How can a small helical protein grip a surface that is rich in positive charge and polar groups but offers little exposed hydrocarbon? Such groups are already well served by water, so a binder must repay them for any water it displaces. The site here, formed by helices and loops, belongs to a bacterial transcriptional regulator of the Spx/MgsR family. Every structure and every conclusion about binding below comes from computational prediction, not measurement.

The target sequence is MKVYGIKNCDTVKKALKFLEENKIDYTFVDYKKTPPTKSDIARWKKEFGELPVNKRGPTFRKIKDAFEAASAAEKVQLLIDNTSAIKRPLVEVDGKAILLGFDASEWSAKL

The starting binder, a 78-residue miniprotein, is GGGENEEVRLFTREELSDYAADYVAMIQQDVDLPEYVVKRAIELLFLFVERIAERHGRLPSVEELDREMALALRRIYQ

A model of the two together, with the target as the first chain:
Amino acid sequence: MKVYGIKNCDTVKKALKFLEENKIDYTFVDYKKTPPTKSDIARWKKEFGELPVNKRGPTFRKIKDAFEAASAAEKVQLLIDNTSAIKRPLVEVDGKAILLGFDASEWSAKL
Amino acid sequence: GGGENEEVRLFTREELSDYAADYVAMIQQDVDLPEYVVKRAIELLFLFVERIAERHGRLPSVEELDREMALALRRIYQ
């Protein structure tokens, strides 16, 4: 199990605590240190039905005009170059993205 | 309890934590900030949001949040 996110985010910390309390092993992947590949983002878009973009934060606000004008391929590159605009936490099990954002009920049901 | 009391709670601590983590990553100047720096900045932002709500009956603008975050980081590092 891989959990992607940003280290200093309380929502991510809550999610990791949930996994630890339930004795679930995971590898944390820091978006800043290990940006996702184009293949990762394509897989996540397919699984979730849309690009996993956090549109309410300062990073997206900085890139909003460029993102809205960008082609699909350019949008992917903008997220790779600005990874704090990617929604967090994101969970993969065996290379399949299954959870986006922390919700204790959803995580209990799926994990 | 009601999950729709957003007007009573202008920003949750989680929303401010998300904002602060995003802001730090956006400036891309640090490999890692110490956790106490980020926590202290969140506390200062929370107090700022409460002050704006009490004095002006509104949420701060995004520009006010950005300015306050920059001030908070400078105060902590000095």

The binder makes most of its contacts through its first helix, which runs past the target's D10, K14, P58 and R88. Each step is compared with the parent sequence, meaning the best design so far.

How does predicted binding shift, if at all, with D to G at position 22 and L to V at position 33? It shifts downward. In the first helix, the binder's D22 lies against the target's G57 and P58 and hydrogen-bonds to T59 and S84, whereas L33 sits in a loop with no lasting contact. The variant cannot be placed reliably on the target. Glycine removes the carboxylate and tends to loosen helices, making it the likelier cause, though the two replacements are not tested separately.

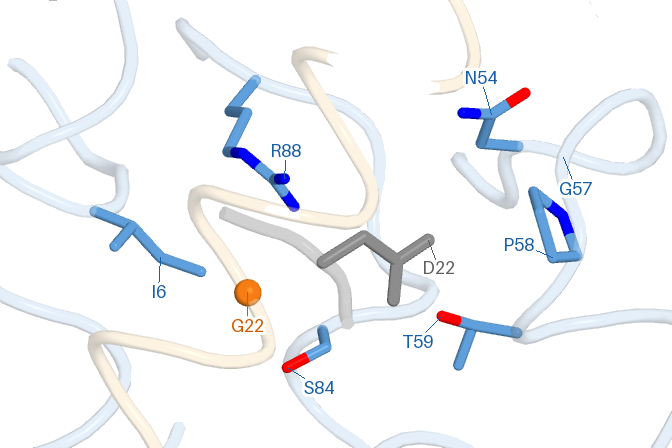
D to G at position 22 near the target's G57, P58, T59 and S84, with the old side chain gray, the new one orange and target residues blue. Dashes in these pictures mark polar contacts in a single prediction; the discussion ignores those that don't recur across predictions.

Do Y to L at position 19 and Y to L at position 23 hurt binding? Yes, they are predicted to. Both tyrosines project from the first helix onto the target's P58, and with leucines no dependable arrangement emerges. Aromatic faces pair well with proline rings, a fit that branched leucine may not reproduce.

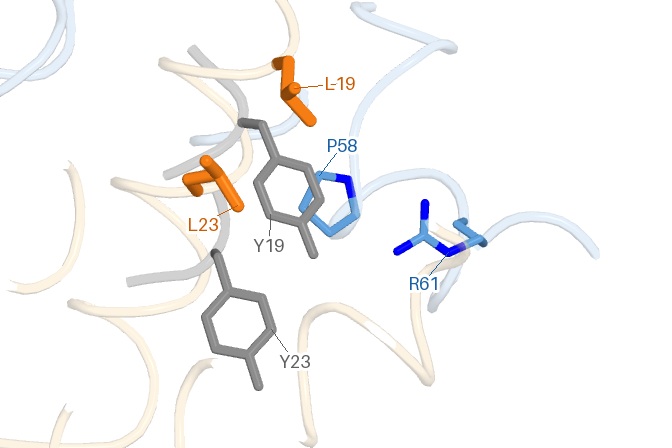
Y to L at positions 19 and 23 near the target's P58 and R61, with the designs superimposed.

Is a variant with D to T at position 22 and E to L at position 35 better, worse or the same? Worse, by prediction, and its position on the target is uncertain. Threonine can hydrogen-bond, but it lacks the charge and probably the reach with which the binder's D22 engages the target's T59 and S84. The binder's E35, in the second helix, only grazes the target's N8, so it seems to have less to lose.

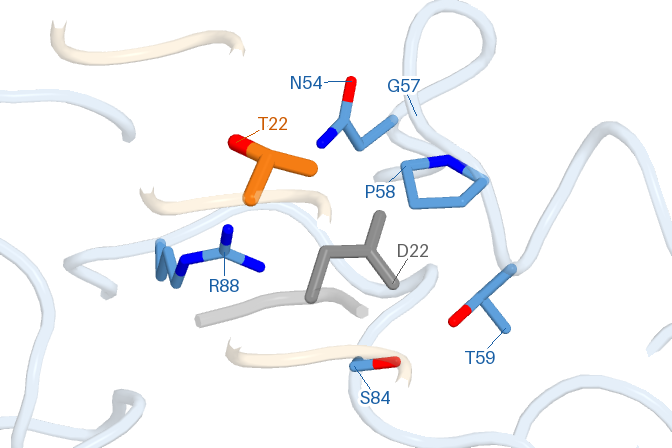
D to T at position 22 near the target's G57, P58, T59 and S84, with the designs superimposed.

Which way does binding move with D to N at position 22 and Y to F at position 23? Downward in the prediction, with no trustworthy complex. Both replacements are conservative. Asparagine keeps aspartate's shape but is neutral, which may weaken the bonds to the target's T59 and S84. Phenylalanine keeps the ring that meets the target's P58 and drops only the hydroxyl. The charge looks the larger loss, but either could matter.

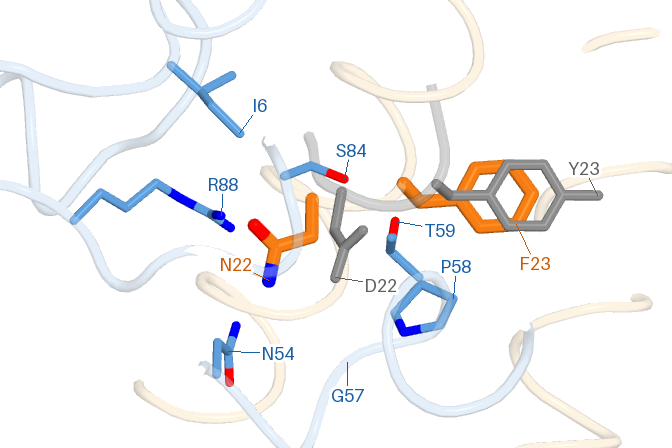
D to N at position 22 and Y to F at position 23 near the target's P58, T59 and S84, with the designs superimposed.

Is binding harmed by Y to L at position 23 and D to M at position 32? Yes, predicted binding falls, and the binder finds no settled placement. Its Y23 ring is again taken off the target's P58, this time with Y19 intact. Methionine also removes the charge of the binder's D32, a loop residue that brushes the target's K32, so the tyrosine alone cannot be blamed.

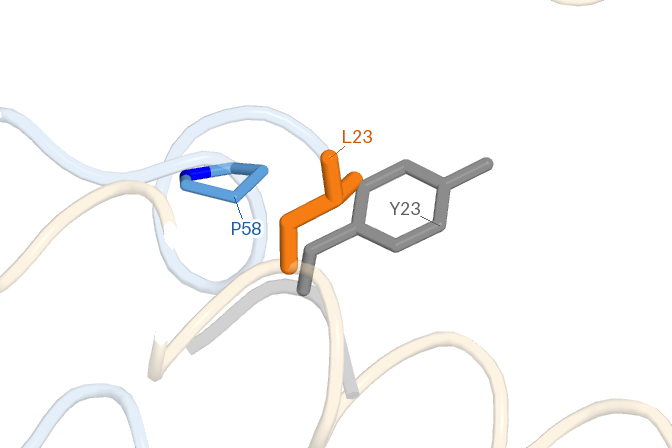
Y to L at position 23 beside the target's P58.

How does V to I at position 38, with K to G at position 39, compare with the parent sequence? Predicted binding is about the same. In the binder's second helix, V38 rests against the target's N8, while the larger isoleucine only skims it. The binder's K39 has a faint contact with the target's K13, which glycine gives up. These contacts appear to contribute little, and the parent sequence is kept.

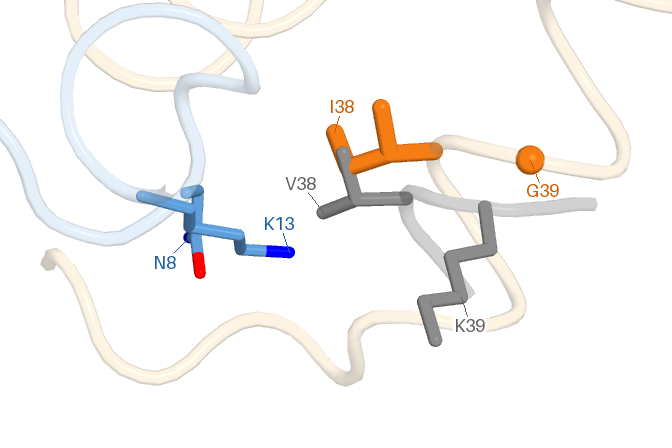
V to I at position 38 and K to G at position 39 near the target's N8 and K13.

What happens to binding with D to L at position 22 and A to R at position 25? It is predicted to weaken, and the complex becomes ill-defined. Leucine is roughly aspartate's size, but its side chain cannot hydrogen-bond to the target's T59 or S84. The binder's A25, one turn along, just reaches the target's S84, and arginine there adds bulk and positive charge beside an already basic surface.

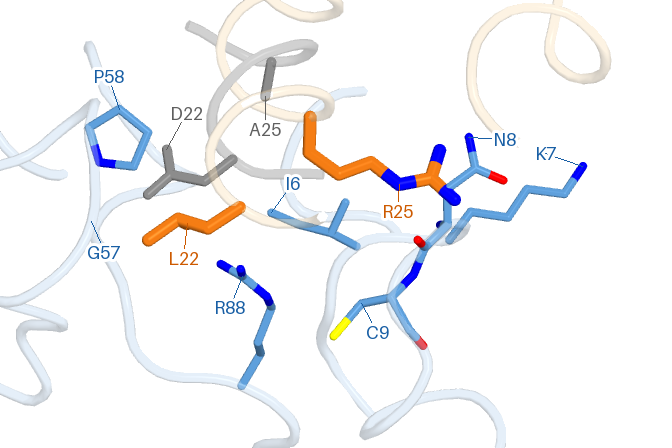
D to L at position 22 and A to R at position 25 near the target's I6, P58 and R88, with the designs superimposed.

Do Y to W at position 19 and D to K at position 22 cost the binder anything? Yes, computed binding drops, with no clear docking arrangement. Tryptophan remains aromatic but may be too broad for tyrosine's place on the target's P58. Lysine puts a hydrogen-bond donor where aspartate accepts bonds from the target's T59 and S84, and brings positive charge near the target's R88.

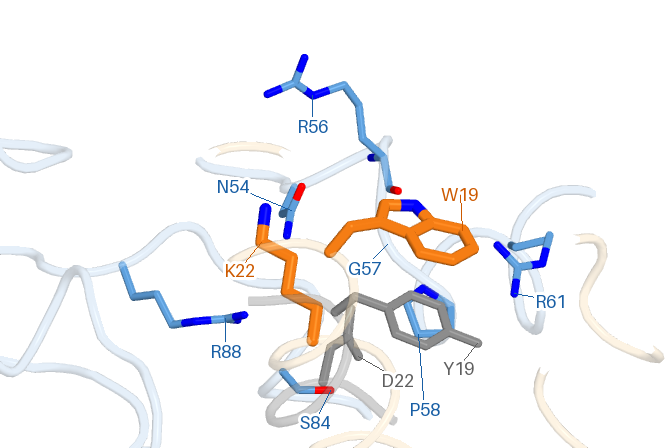
Y to W at position 19 and D to K at position 22 near the target's P58, S84 and R88, with the designs superimposed.

Is the binder better, worse or the same with D to W at position 18 and V to W at position 62? It is predicted to be worse, and where it sits is unclear. The binder's D18, in the first helix, forms a salt bridge and a backbone hydrogen bond with the target's R88. Its V62, in the third helix, lies against the target's R61. Tryptophan cannot keep that salt bridge, and either large ring could crowd the interface.

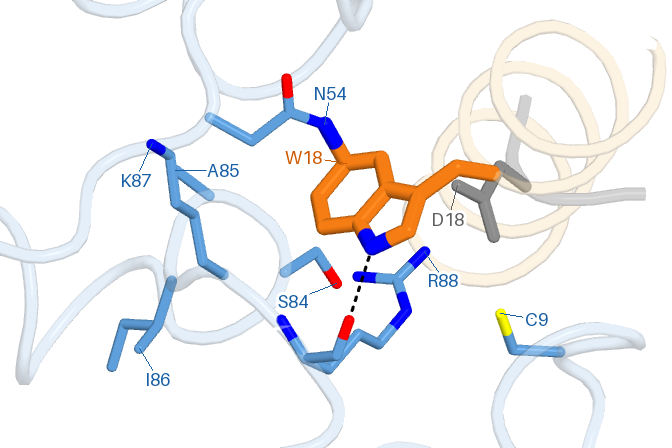
D to W at position 18 near the target's C9, N54 and R88.

How does binding shift with D to E at position 22 and Q to E at position 28? It shifts upward in the prediction. The binder's E22 keeps the contacts with the target's G57, P58 and T59, and now lies against S84 instead of hydrogen-bonding to it. It also touches the target's I6, hydrogen-bonds to N54 and forms a salt bridge with R88. The extra methylene plausibly carries the same charge to more partners.

Meanwhile, the binder's D18 trades its salt bridge with the target's R88 for hydrogen bonds to the T11 side chain and the backbone of D10 and T11. Position 28 of the binder, previously without a regular partner, gains a backbone hydrogen bond to the target's K32, so the credit may be shared. Both replacements enter the parent sequence.

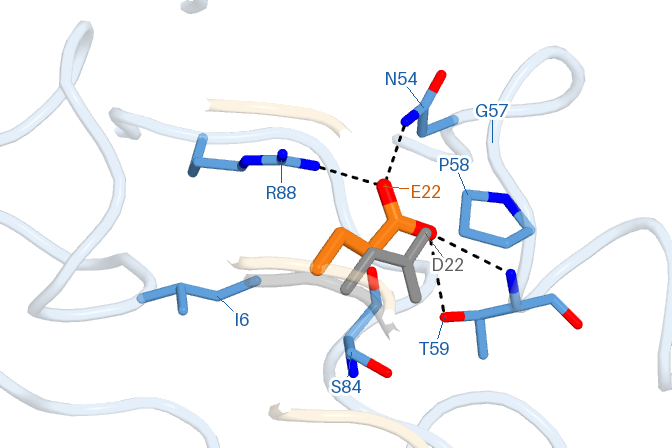
D to E at position 22 among the target's I6, N54, T59, S84 and R88.

Do D to H at position 18 and Q to S at position 29 hurt binding? Yes, predicted binding falls sharply, leaving no reliable placement. The binder's D18 now sits against the target's C9 and bonds to D10 and T11 at the start of a helix, where exposed backbone NH groups welcome a small anion. Histidine is bulkier and lacks that charge. The binder's Q29 only brushes the target's K32, so serine seems the lesser disturbance.

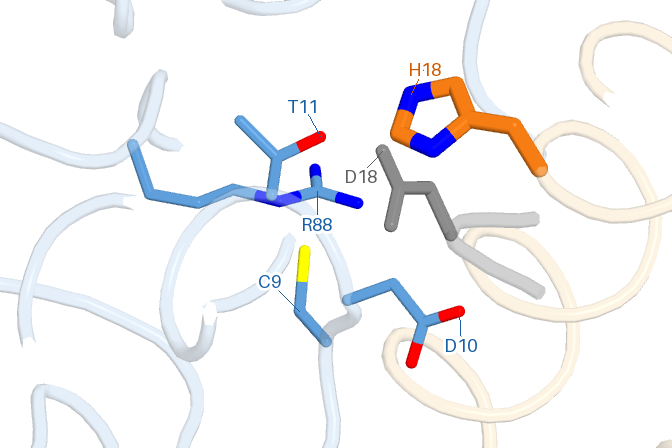
D to H at position 18 near the target's C9, D10, T11 and R88, with the designs superimposed.

Where does a variant with A to H at position 21 and A to I at position 25 stand against the parent sequence? It is predicted to be far worse, and no convincing complex forms. The binder's A21 presses on the target's C9, while its A25 meets the target's I6 and makes a backbone hydrogen bond to K32. Alanines let a helix approach closely, and either larger side chain may hold it away.

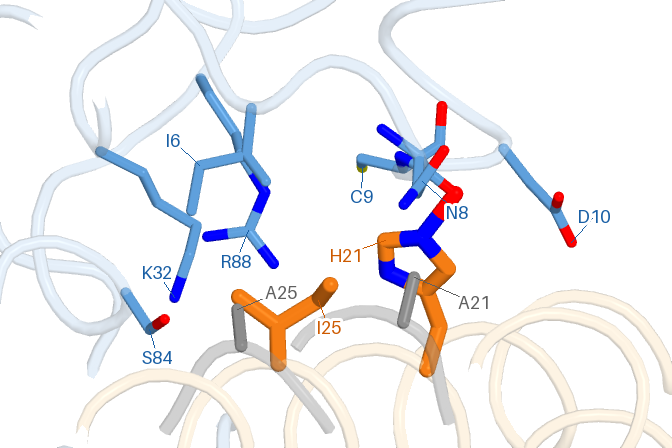
A to H at position 21 and A to I at position 25 near the target's I6, C9 and K32.

Does binding shift with E to R at position 50 and L to E at position 71? It shifts strongly upward in the prediction. These positions, in the binder's second and third helices, have no sustained target contact before or after. Elsewhere, the binder's E15 gains a salt bridge with the target's R56, its E14 meets T11, and its Y19 meets G57. Backbone hydrogen bonds from the binder's D18 to the target's R88, and from its A25 and E28 to the target's K32, disappear.

No direct contact explains the gain, though the replacements might alter how the binder's helices settle together. Both are carried forward.

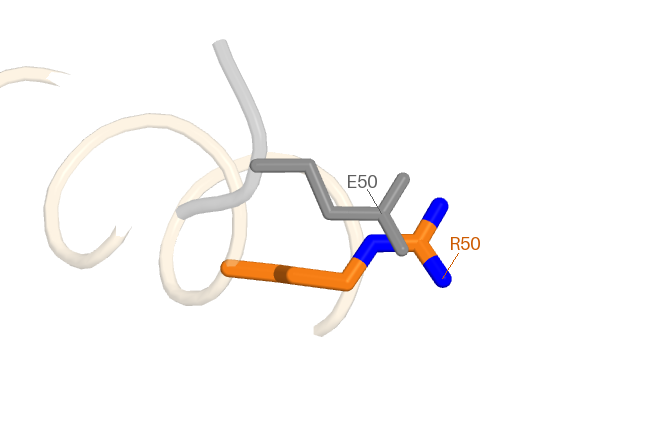
E to R at position 50, with the designs superimposed and no target residue close enough to draw.

Do D to E at position 18 and M to I at position 26 impair binding? Yes, the predicted loss is large, and the binder's placement is unresolved. Glutamate keeps the charge but may overshoot the target's D10 and T11, which the shorter aspartate reaches. In the first helix, the binder's flexible M26 lies across the target's T59 and K62, a fit that shorter, branched isoleucine may miss. Either replacement could be responsible.

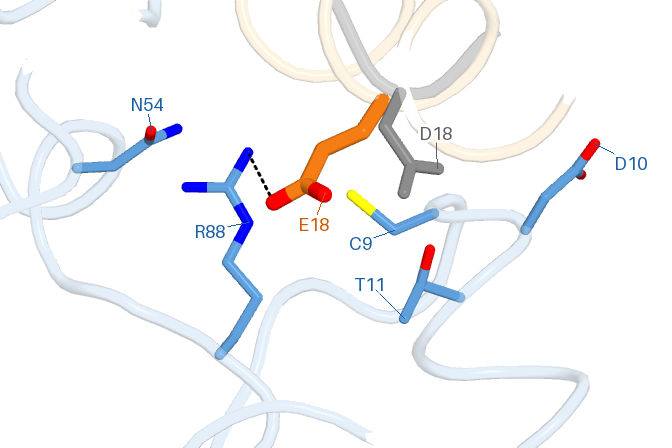
D to E at position 18 near the target's C9, D10, T11 and R88.

Is the outcome better, worse or the same with E to K at position 22 and L to I at position 65? Predicted binding is far worse, with no well-defined complex. Lysine turns the salt bridge with the target's R88 into likely repulsion, and its amine cannot accept hydrogen bonds from N54 or T59. The binder's L65, in the third helix, only skims the target's P58, so the charge reversal is the more probable cause.

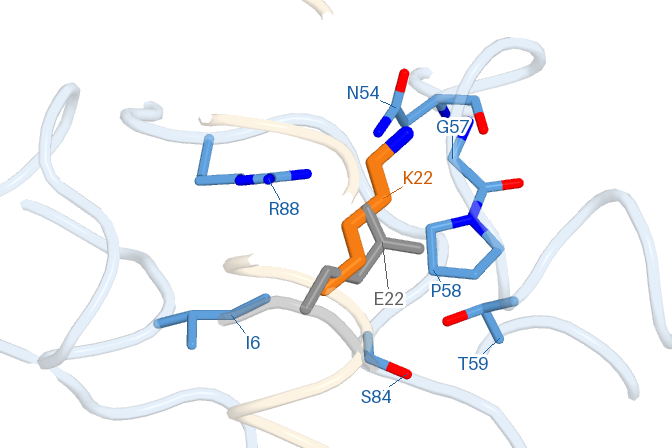
E to K at position 22 near the target's N54, T59 and R88, with the designs superimposed.

How does binding respond to E to I at position 15 and S to P at position 61? It is predicted to drop steeply, and the binder cannot be positioned with confidence. Isoleucine cannot make the salt bridge between the binder's E15 and the target's R56. The binder's S61, a loop residue, makes only glancing contact with the target's R61, but proline could reshape the approach to the third helix, so the cause remains open.

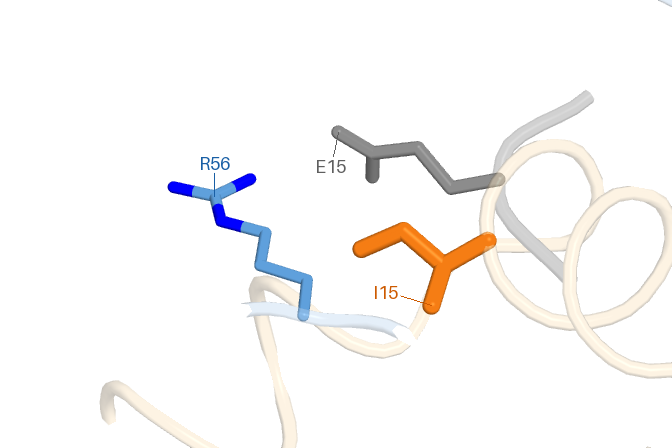
E to I at position 15 beside the target's R56.

The best design overall combines D to E at position 22, Q to E at position 28, E to R at position 50 and L to E at position 71. It is predicted to bind far better than the starting binder, with a confidently modelled interface.

Its sequence is GGGENEEVRLFTREELSDYAAEYVAMIEQDVDLPEYVVKRAIELLFLFVRRIAERHGRLPSVEELDREMAEALRRIYQ

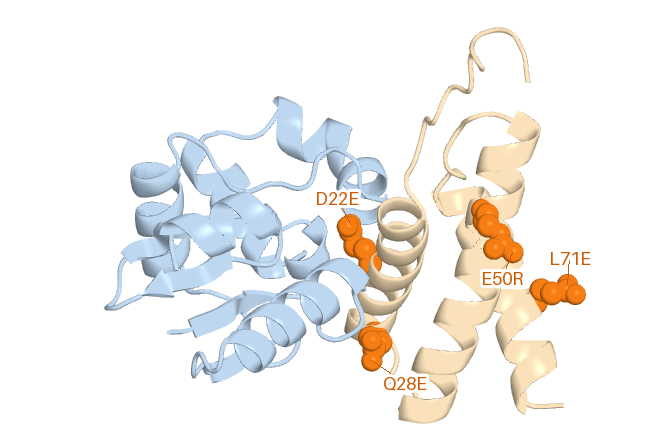
The whole final complex, with the target pale blue, the binder pale orange and side chains that differ from the start as orange spheres.

For this target, the predictions favor a first helix with precisely placed carboxylates. Binder position 22 suits glutamate, which reaches the target's N54, T59 and R88, while position 18 suits the shorter aspartate, at the target's D10 and T11. The binder's E14, E15 and E28 pair with the target's K14, R56 and K32, respectively. Tyrosines at binder positions 19 and 23 cover the target's P58, alanines at 21 and 25 fit against C9 and I6, and methionine at 26 lies along T59 and K62.

The predictions disfavor neutral or positive side chains at binder position 22, larger ones at 18, 21 or 25, and losing the tyrosines or the charge at 15. Binder positions 38 and 39 appear more tolerant, and positions away from the interface, such as 50 and 71, can still matter. Because every replacement is tested alongside another, each of these preferences is an inference, firmest at positions 22 and 18, where several variants agree.